# Refining a minibinder against an isochorismatase-like protein

The starting design is a 72-residue minibinder that rests two helices against a patch of strand and loops on its target, an isochorismatase-like domain-containing protein from Lactobacillaceae. All structures here are computed rather than measured, as is every verdict on whether a change helps, harms or preserves binding.

Target sequence: MLKDVLVVIDVQYGLQKAYHFDQLVGAINQRIAAYHQAHHPVIFVQHNDDTMIYDNHDWQLVANLQRQANDRVILKYHSDPFFQTGLAAVLHDFGANTVEVCGLQTEYCIDSSLRVGHDLGFQMAIIQGLDSTLDAPDLTAQQIIKHHEHIWAGTFAEVLPKTVLEADSQ

Starting binder: GVKPRLLEKLIKKLSLDPEQAKELIEAAKGLTRSEVIFAVNQAQDIRPKPDMNAEEKQEAFEIILKALRELQ

The predicted pose of the binder on its target:
Amino acid sequence: MLKDVLVVIDVQYGLQKAYHFDQLVGAINQRIAAYHQAHHPVIFVQHNDDTMIYDNHDWQLVANLQRQANDRVILKYHSDPFFQTGLAAVLHDFGANTVEVCGLQTEYCIDSSLRVGHDLGFQMAIIQGLDSTLDAPDLTAQQIIKHHEHIWAGTFAEVLPKTVLEADSQ
Amino acid sequence: GVKPRLLEKLIKKLSLDPEQAKELIEAAKGLTRSEVIFAVNQAQDIRPKPDMNAEEKQEAFEIILKALRELQ
């Protein structure tokens, strides 16, 4: 079931070594297509840091991401995509009550978005496996993803089964 | 901080002349990098992009400059 808005977070070249990145982009593109077909807004968030520097290669959204020209792009410098970006105002301007999130990284920008969005009063959702990350020194990316999705479910967000991805596609 | 590098990229991307660059730098003075990014986000429809014409560059500059000044 589609939500009011899809927020696609940090699908950028600087993160392309994340666990199953190409498969993640494919799944995200399938979700973007469903939202576009239903005429629901899609917002892209694009991170800046010491390696993903404004306008350099690593900062760019990956070329095969299916962004349309009218899809809003919001830049950020903090893990939390709501912090001093105007994202909450944009969501309110769309009349959004339900917000789906996907992208990178599970334990940083995705985790922050779900928790902060919840605390701001949005009904947050994510499809299982439409988030990813890199290995940490003490945990694999798979462990990080699984653990965070377990924490989010029923507390901060609805964690939708991956079968929803195909069910909402044409 | 990377705020000075962000401002340098904006000056180049928008093809600002020295006077416009001074205005941008002065308007951003004392602001955090997140506050500068907030101002850039206000130029949503004409965000700095590879193929902007001169009119689009000028409009983006004016929107960003206004947003920076309002944050002061």

The binder's helix 1 lies against the target loop containing Ile53, Tyr54 and Asp55. Helix 3 follows the target strand from Val73 to Lys76 and reaches the loops carrying Tyr77, Gln84 and Thr85. Each round changes the best binder so far, called the reference, and is compared with it.

## Round 1: Ser34→Ile

Ser34, in helix 3, rests against target Gln84. In the prediction, Ser34→Ile appears to compromise binding severely. No reliable pose emerges, perhaps because a branched, nonpolar side chain is too bulky here.

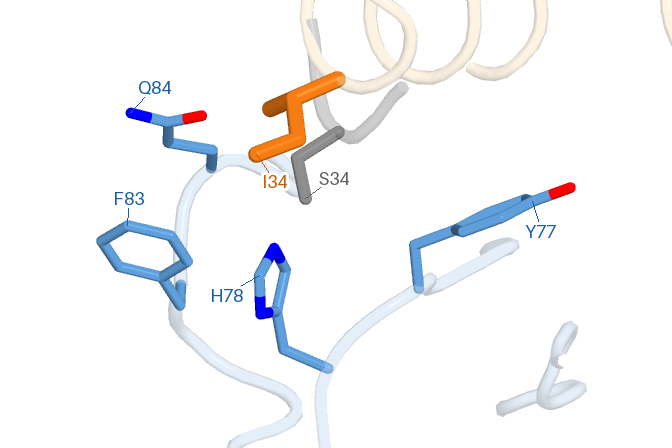
Ser34→Ile, with the old side chain in gray, the new one in orange, and target Tyr77, His78, Phe83 and Gln84 in blue. Dashes in these pictures mark polar contacts in a single prediction; the text goes by what most predictions agree on, which may be fewer bonds.

## Round 2: Lys9→His

Lys9, in helix 1, only grazes target Tyr54. Lys9→His seems to diminish predicted affinity sharply. The binder cannot be placed with confidence, and the slight original contact does not explain so large a loss.

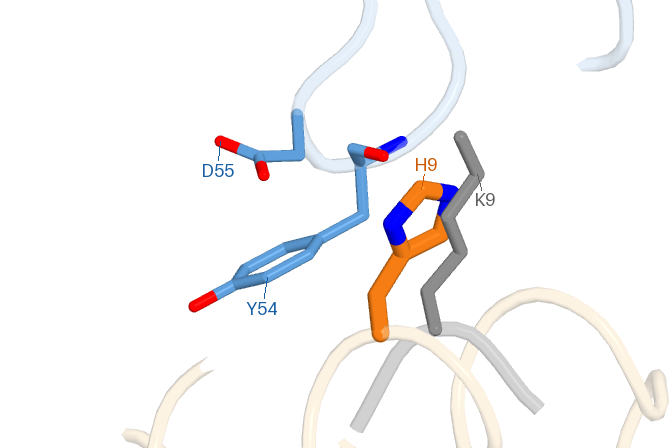
Lys9→His beside target Tyr54 and Asp55.

## Round 3: Val2→Leu

Val2, in the binder's opening loop, leans on target Tyr77. For the Val2→Leu variant, the computed strength of binding shrinks. Its placement becomes uncertain, possibly because the longer side chain lacks room.

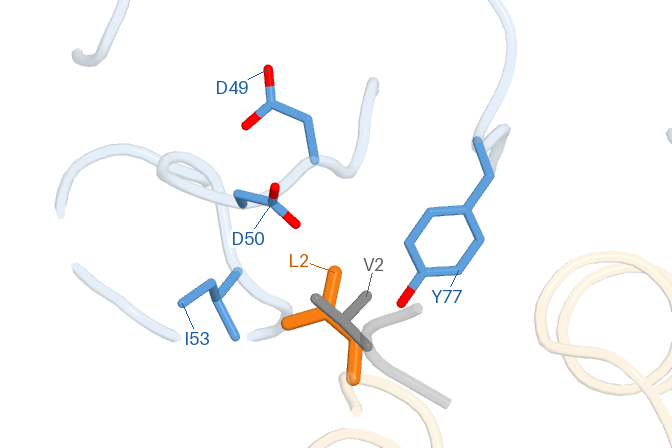
Val2→Leu near target Asp49, Asp50, Ile53 and Tyr77.

## Round 4: Arg33→Tyr

Arg33, in helix 3, also lies against target Tyr77. As modelled, Arg33→Tyr appears to weaken binding. No convincing complex forms, suggesting that a rigid ring cannot follow the path of arginine's flexible chain.

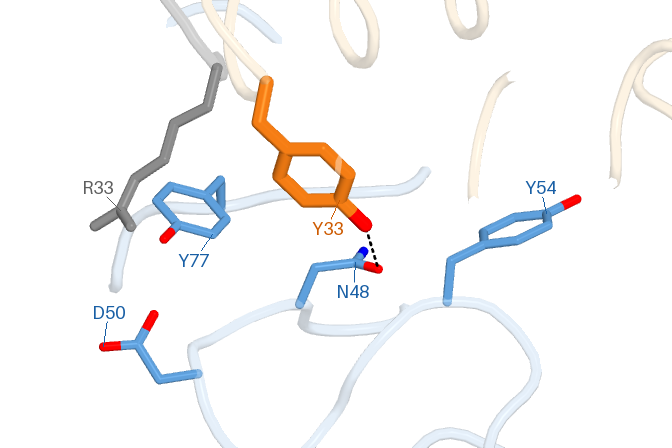
Arg33→Tyr with target Asn48, Asp50, Tyr54 and Tyr77.

## Round 5: Leu10→Ser

Leu10, in helix 1, presses against target Tyr54. Leu10→Ser seems to cut predicted affinity greatly. The binder has no dependable pose, probably because small, polar serine cannot cover the aromatic ring as leucine does.

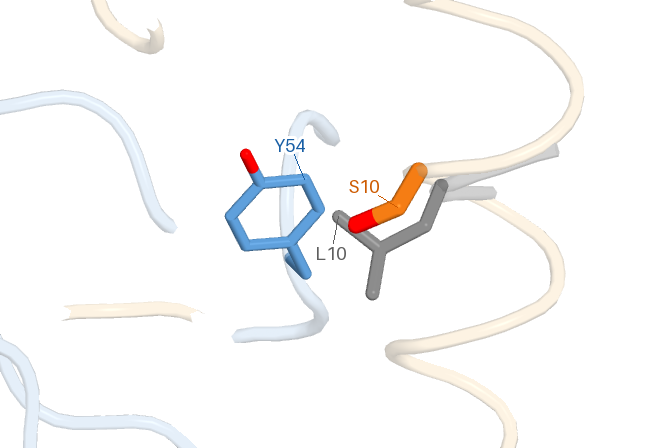
Leu10→Ser beside target Tyr54, with the variant laid onto the reference pose.

## Round 6: Arg33→Met

The reference is still the starting design, with Arg33 against target Tyr77. By the calculation, Arg33→Met appears to boost binding, and the variant becomes the reference.

Methionine keeps the contact with target Tyr77, although binder Ile37 leaves that ring and binder Phe38 leaves target Gln84 and Gly86. Read alongside round 4, this suggests that the site suits a flexible, unbranched chain and does not need a positive charge.

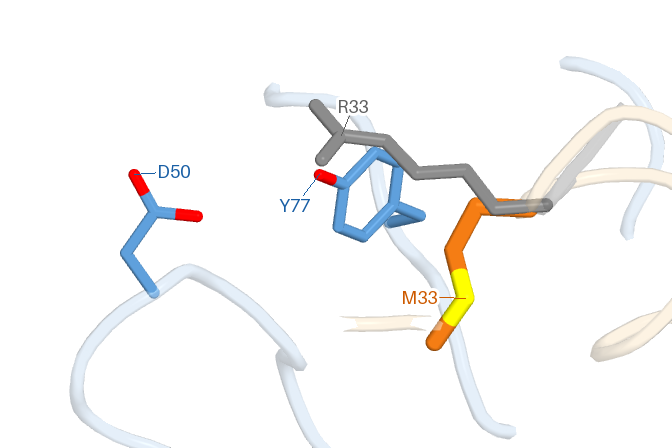
Arg33→Met with target Asp50 and Tyr77.

## Round 7: Phe38→Leu

Phe38, in helix 3, now sits on target Thr85. For the Phe38→Leu variant, the expected strength of binding falls. Leucine reaches the same threonine, so the difference may lie in the broader, flatter surface of the ring.

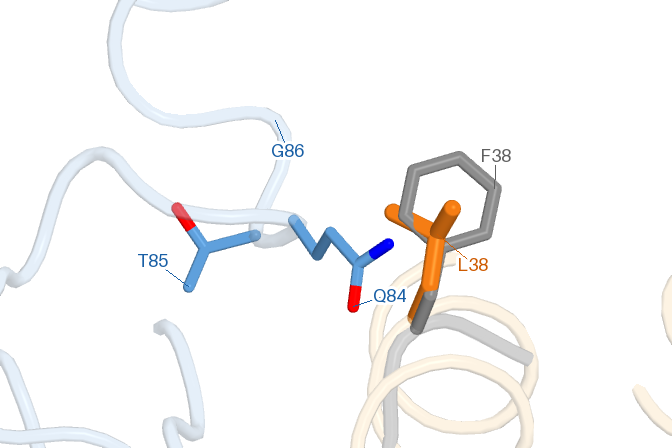
Phe38→Leu beside target Gln84, Thr85 and Gly86.

## Round 8: Leu6→Gly

Leu6 is another helix 1 residue touching target Tyr54. Leu6→Gly seems to diminish modelled affinity drastically. No trustworthy pose remains. Glycine removes the nonpolar side chain and tends to loosen helices, and either effect could be responsible.

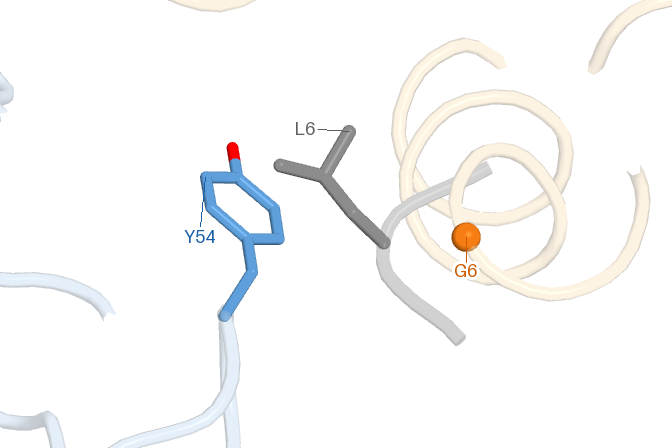
Leu6→Gly next to target Tyr54.

## Round 9: Ser34→Asp

In the current reference, Ser34 hydrogen-bonds to target His78 and touches target Gln84. In the prediction, Ser34→Asp appears to compromise binding badly. The complex is left unresolved. Since nonpolar isoleucine and charged aspartate both fare poorly, the site probably depends on serine's small size and hydroxyl group.

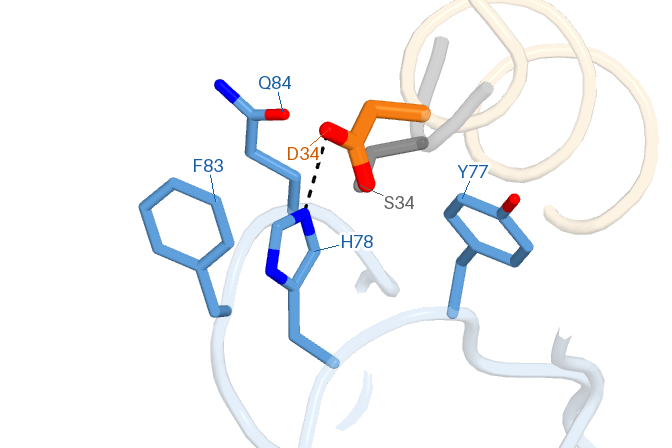
Ser34→Asp among target Tyr77, His78, Phe83 and Gln84.

## Round 10: Asn41→Tyr

Asn41, in helix 3, lies against target Ile74 and Leu75 and hydrogen-bonds to the latter's backbone. For the Asn41→Tyr variant, the computed strength of binding drops steeply. The binder finds no clear position, plausibly because the large ring cannot fit where the short amide meets the strand.

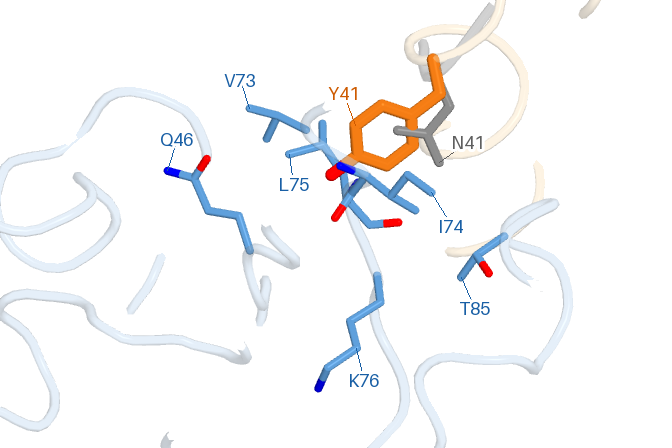
Asn41→Tyr, laid onto the reference pose, near target Ile74, Leu75 and Thr85.

## Round 11: Asn41→Ile

This change puts a compact nonpolar residue where Asn41 meets the backbone of target Leu75. Asn41→Ile seems to lower predicted affinity greatly. The pose is again uncertain. Isoleucine is much closer to asparagine in size, so the two rounds together point to the amide's hydrogen bonding as the likely requirement.

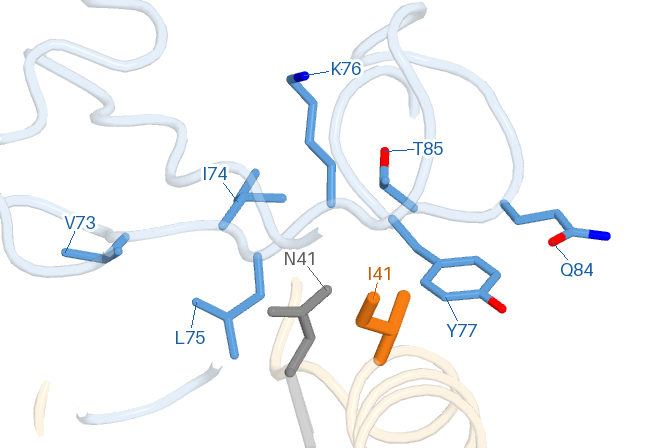
Asn41→Ile with target Val73 through Tyr77, Gln84 and Thr85.

## Round 12: Val2→Ser

Val2 now touches target Asp50 and Tyr77. As modelled, Val2→Ser appears to be neutral for binding, and the reference keeps valine. Serine exchanges those contacts for a hydrogen bond to target Asp50, apparently an even trade. Given the leucine result, small size may matter more here than polarity.

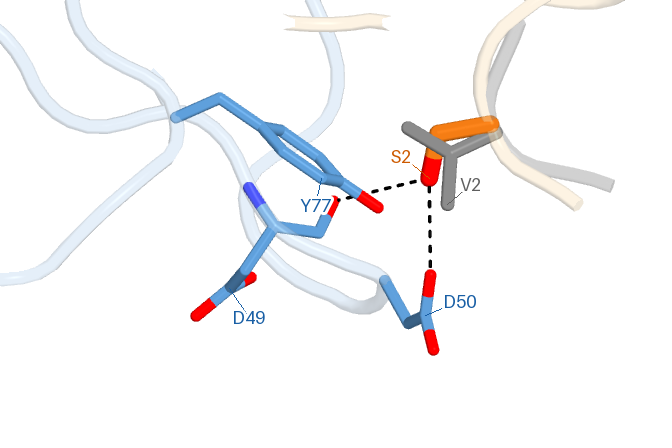
Val2→Ser near target Asp49, Asp50 and Tyr77.

## Round 13: Arg47→Leu

Arg47, in helix 3, lies across target Val73 and Leu75. For the Arg47→Leu variant, the predicted strength of binding grows substantially, making it the new reference.

Leucine itself merely brushes target Tyr54, while binder Gln44 shifts its packing from target Arg72 to Leu75. The benefit may come from that shift, or from removing a charge beside nonpolar residues. Leucine's own contact does not explain it.

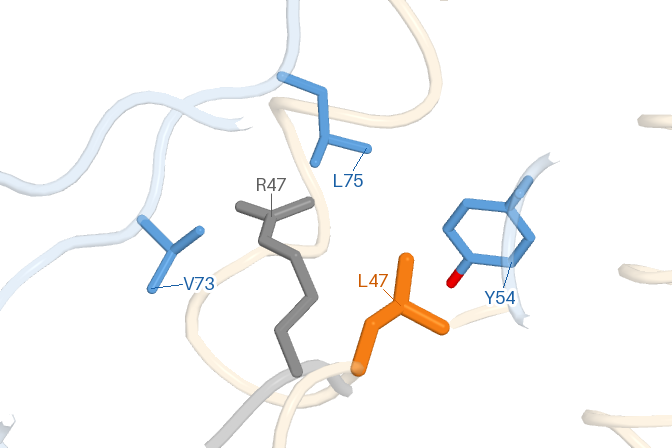
Arg47→Leu with target Tyr54, Val73 and Leu75.

## Round 14: Leu6→Phe/Lys9→Asn/Lys13→Arg/Asn53→Thr

In helix 1, Leu6, Lys9 and Lys13 all touch target Tyr54. Both lysines also reach target Asp55, with Lys13 forming a salt bridge. Binder Asn53 sits in a loop with no lasting target contact. By the calculation, the four changes together appear to boost binding, and all enter the reference.

Phe6, Asn9 and Arg13 stay against target Tyr54, and Asn9 hydrogen-bonds to its backbone. The salt bridge to target Asp55 disappears, while binder Lys3 forms one with target Asp50. Binder Val2 loses its contacts, and binder Val40 leaves target Leu75. A closer fit around the tyrosine is plausible, but no single change can take the credit.

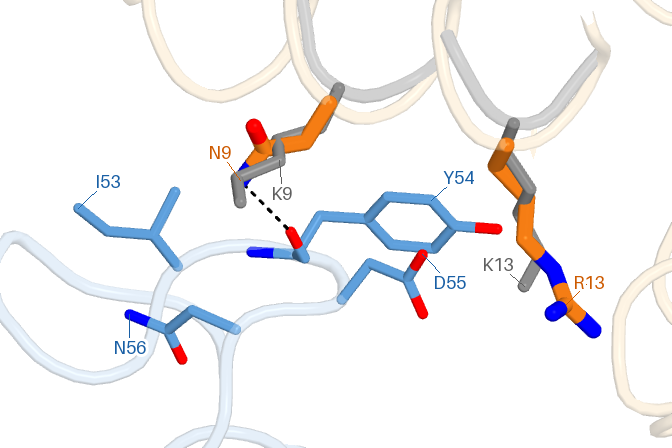
Lys9→Asn/Lys13→Arg along target Ile53, Tyr54, Asp55 and Asn56.

## Round 15: Ile37→Gln

Ile37, in helix 3, nestles against target Asn48, Leu75 and Lys76. Ile37→Gln seems to diminish computed affinity sharply. Glutamine hydrogen-bonds to target Asn48 and the backbone of target Lys76, but the packing is lost, and binder Arg13 leaves target Tyr54. The new bonds probably cannot repay the loss of nonpolar contact and the cost of stripping water from an amide.

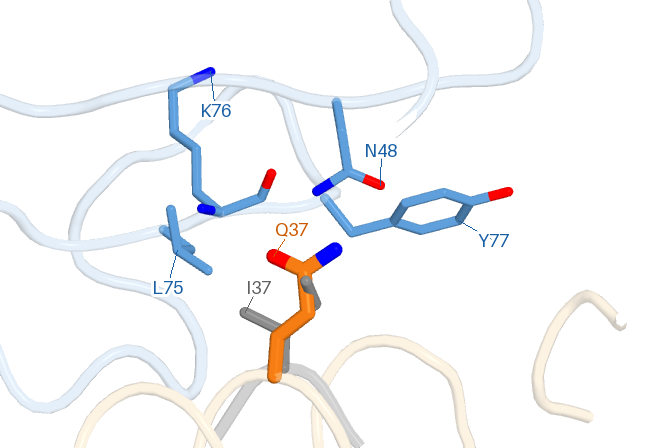
Ile37→Gln among target Asn48, Leu75, Lys76 and Tyr77.

## Round 16: Ile37→Leu

Here an isomer replaces Ile37 against target Asn48, Leu75 and Lys76. For the Ile37→Leu variant, the predicted strength of binding persists, and the reference keeps isoleucine. Leucine retains those partners and adds target Tyr77, suggesting that nonpolar bulk matters more than exact branching.

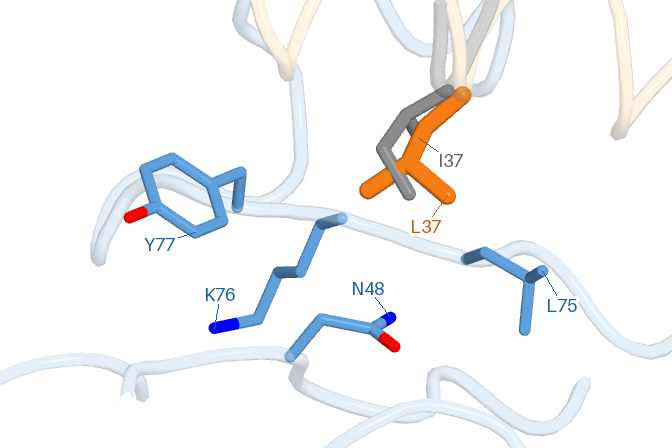
Ile37→Leu among target Asn48, Leu75, Lys76 and Tyr77.

## Round 17: Phe6→Met/Glu35→Lys/Phe38→Tyr/Gln44→Asp

Phe6 touches target Tyr54. In helix 3, Glu35 skims target Gln84, Phe38 rests on target Thr85, and Gln44 touches target Leu75 while hydrogen-bonding to the backbone of target Val73. In the prediction, this combination appears to compromise binding severely.

Met6, Lys35 and Tyr38 keep their predecessors' partners. Asp44 gives up the backbone bond, instead touching target Ile74 and forming a salt bridge with target Arg72. That makes it a reasonable suspect, though its effect is not isolated.

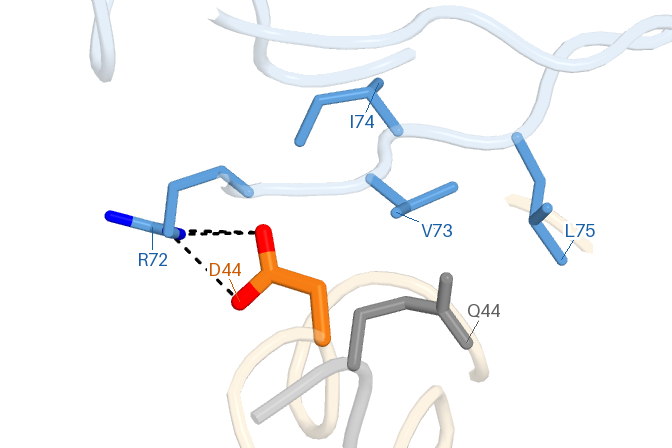
Gln44→Asp beside target Arg72, Val73, Ile74 and Leu75.

## Round 18: Gln44→Leu

Gln44, with its bond to the backbone of target Val73, now changes alone. Gln44→Leu seems to reduce modelled affinity greatly. Leucine lies against target Ile74 and Leu75, but its side chain cannot hydrogen-bond. Both replacements at this position lose the backbone bond, which supports the inference that it matters.

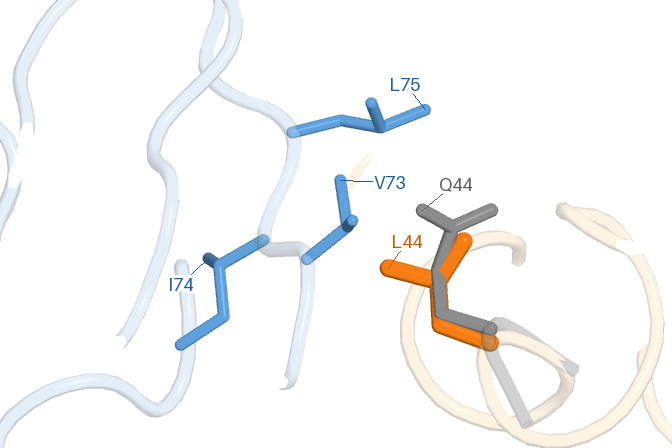
Gln44→Leu beside target Val73, Ile74 and Leu75.

## What this target wants from a binder

The best design is the reference from round 14, predicted to bind far better than the start and modelled with a confident interface. It carries Leu6→Phe/Lys9→Asn/Lys13→Arg/Arg33→Met/Arg47→Leu/Asn53→Thr.

Final binder: GVKPRFLENLIKRLSLDPEQAKELIEAAKGLTMSEVIFAVNQAQDILPKPDMTAEEKQEAFEIILKALRELQ

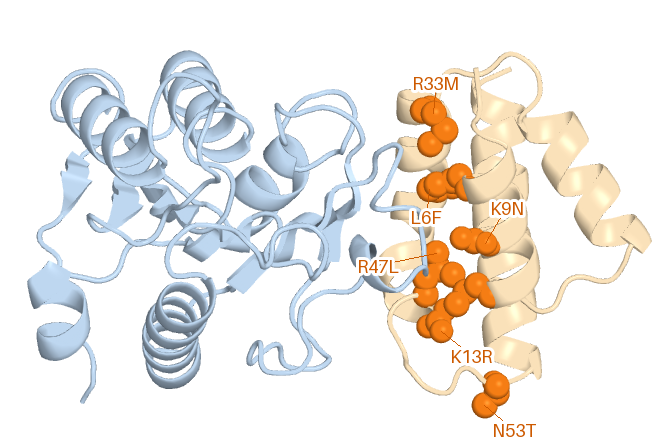
The final complex, with the target in pale blue, the binder in pale orange, and side chains that differ from the start as orange spheres.

Along the target strand, the predictions favor amides at binder positions 41 and 44. Asn41 hydrogen-bonds to the backbone of target Leu75 and Thr85, and Gln44 to that of target Val73. Elsewhere on helix 3, they favor flexible methionine at 33 against target Tyr77, small serine at 34 beside target His78, isoleucine or leucine at 37, phenylalanine over leucine at 38, and leucine over arginine at 47.

On helix 1, they favor sizeable nonpolar side chains at 6 and 10 to cover target Tyr54. Binder Phe6, Asn9 and Arg13 are supported only as part of a group.

The predictions argue against stripping the cover from that tyrosine, replacing either strand-binding amide, enlarging binder positions 2 or 34, or placing histidine at 9, tyrosine at 33 or glutamine at 37. They favor keeping both the nonpolar packing and the existing backbone hydrogen bonds, since trading one for the other is costly at positions 37 and 44.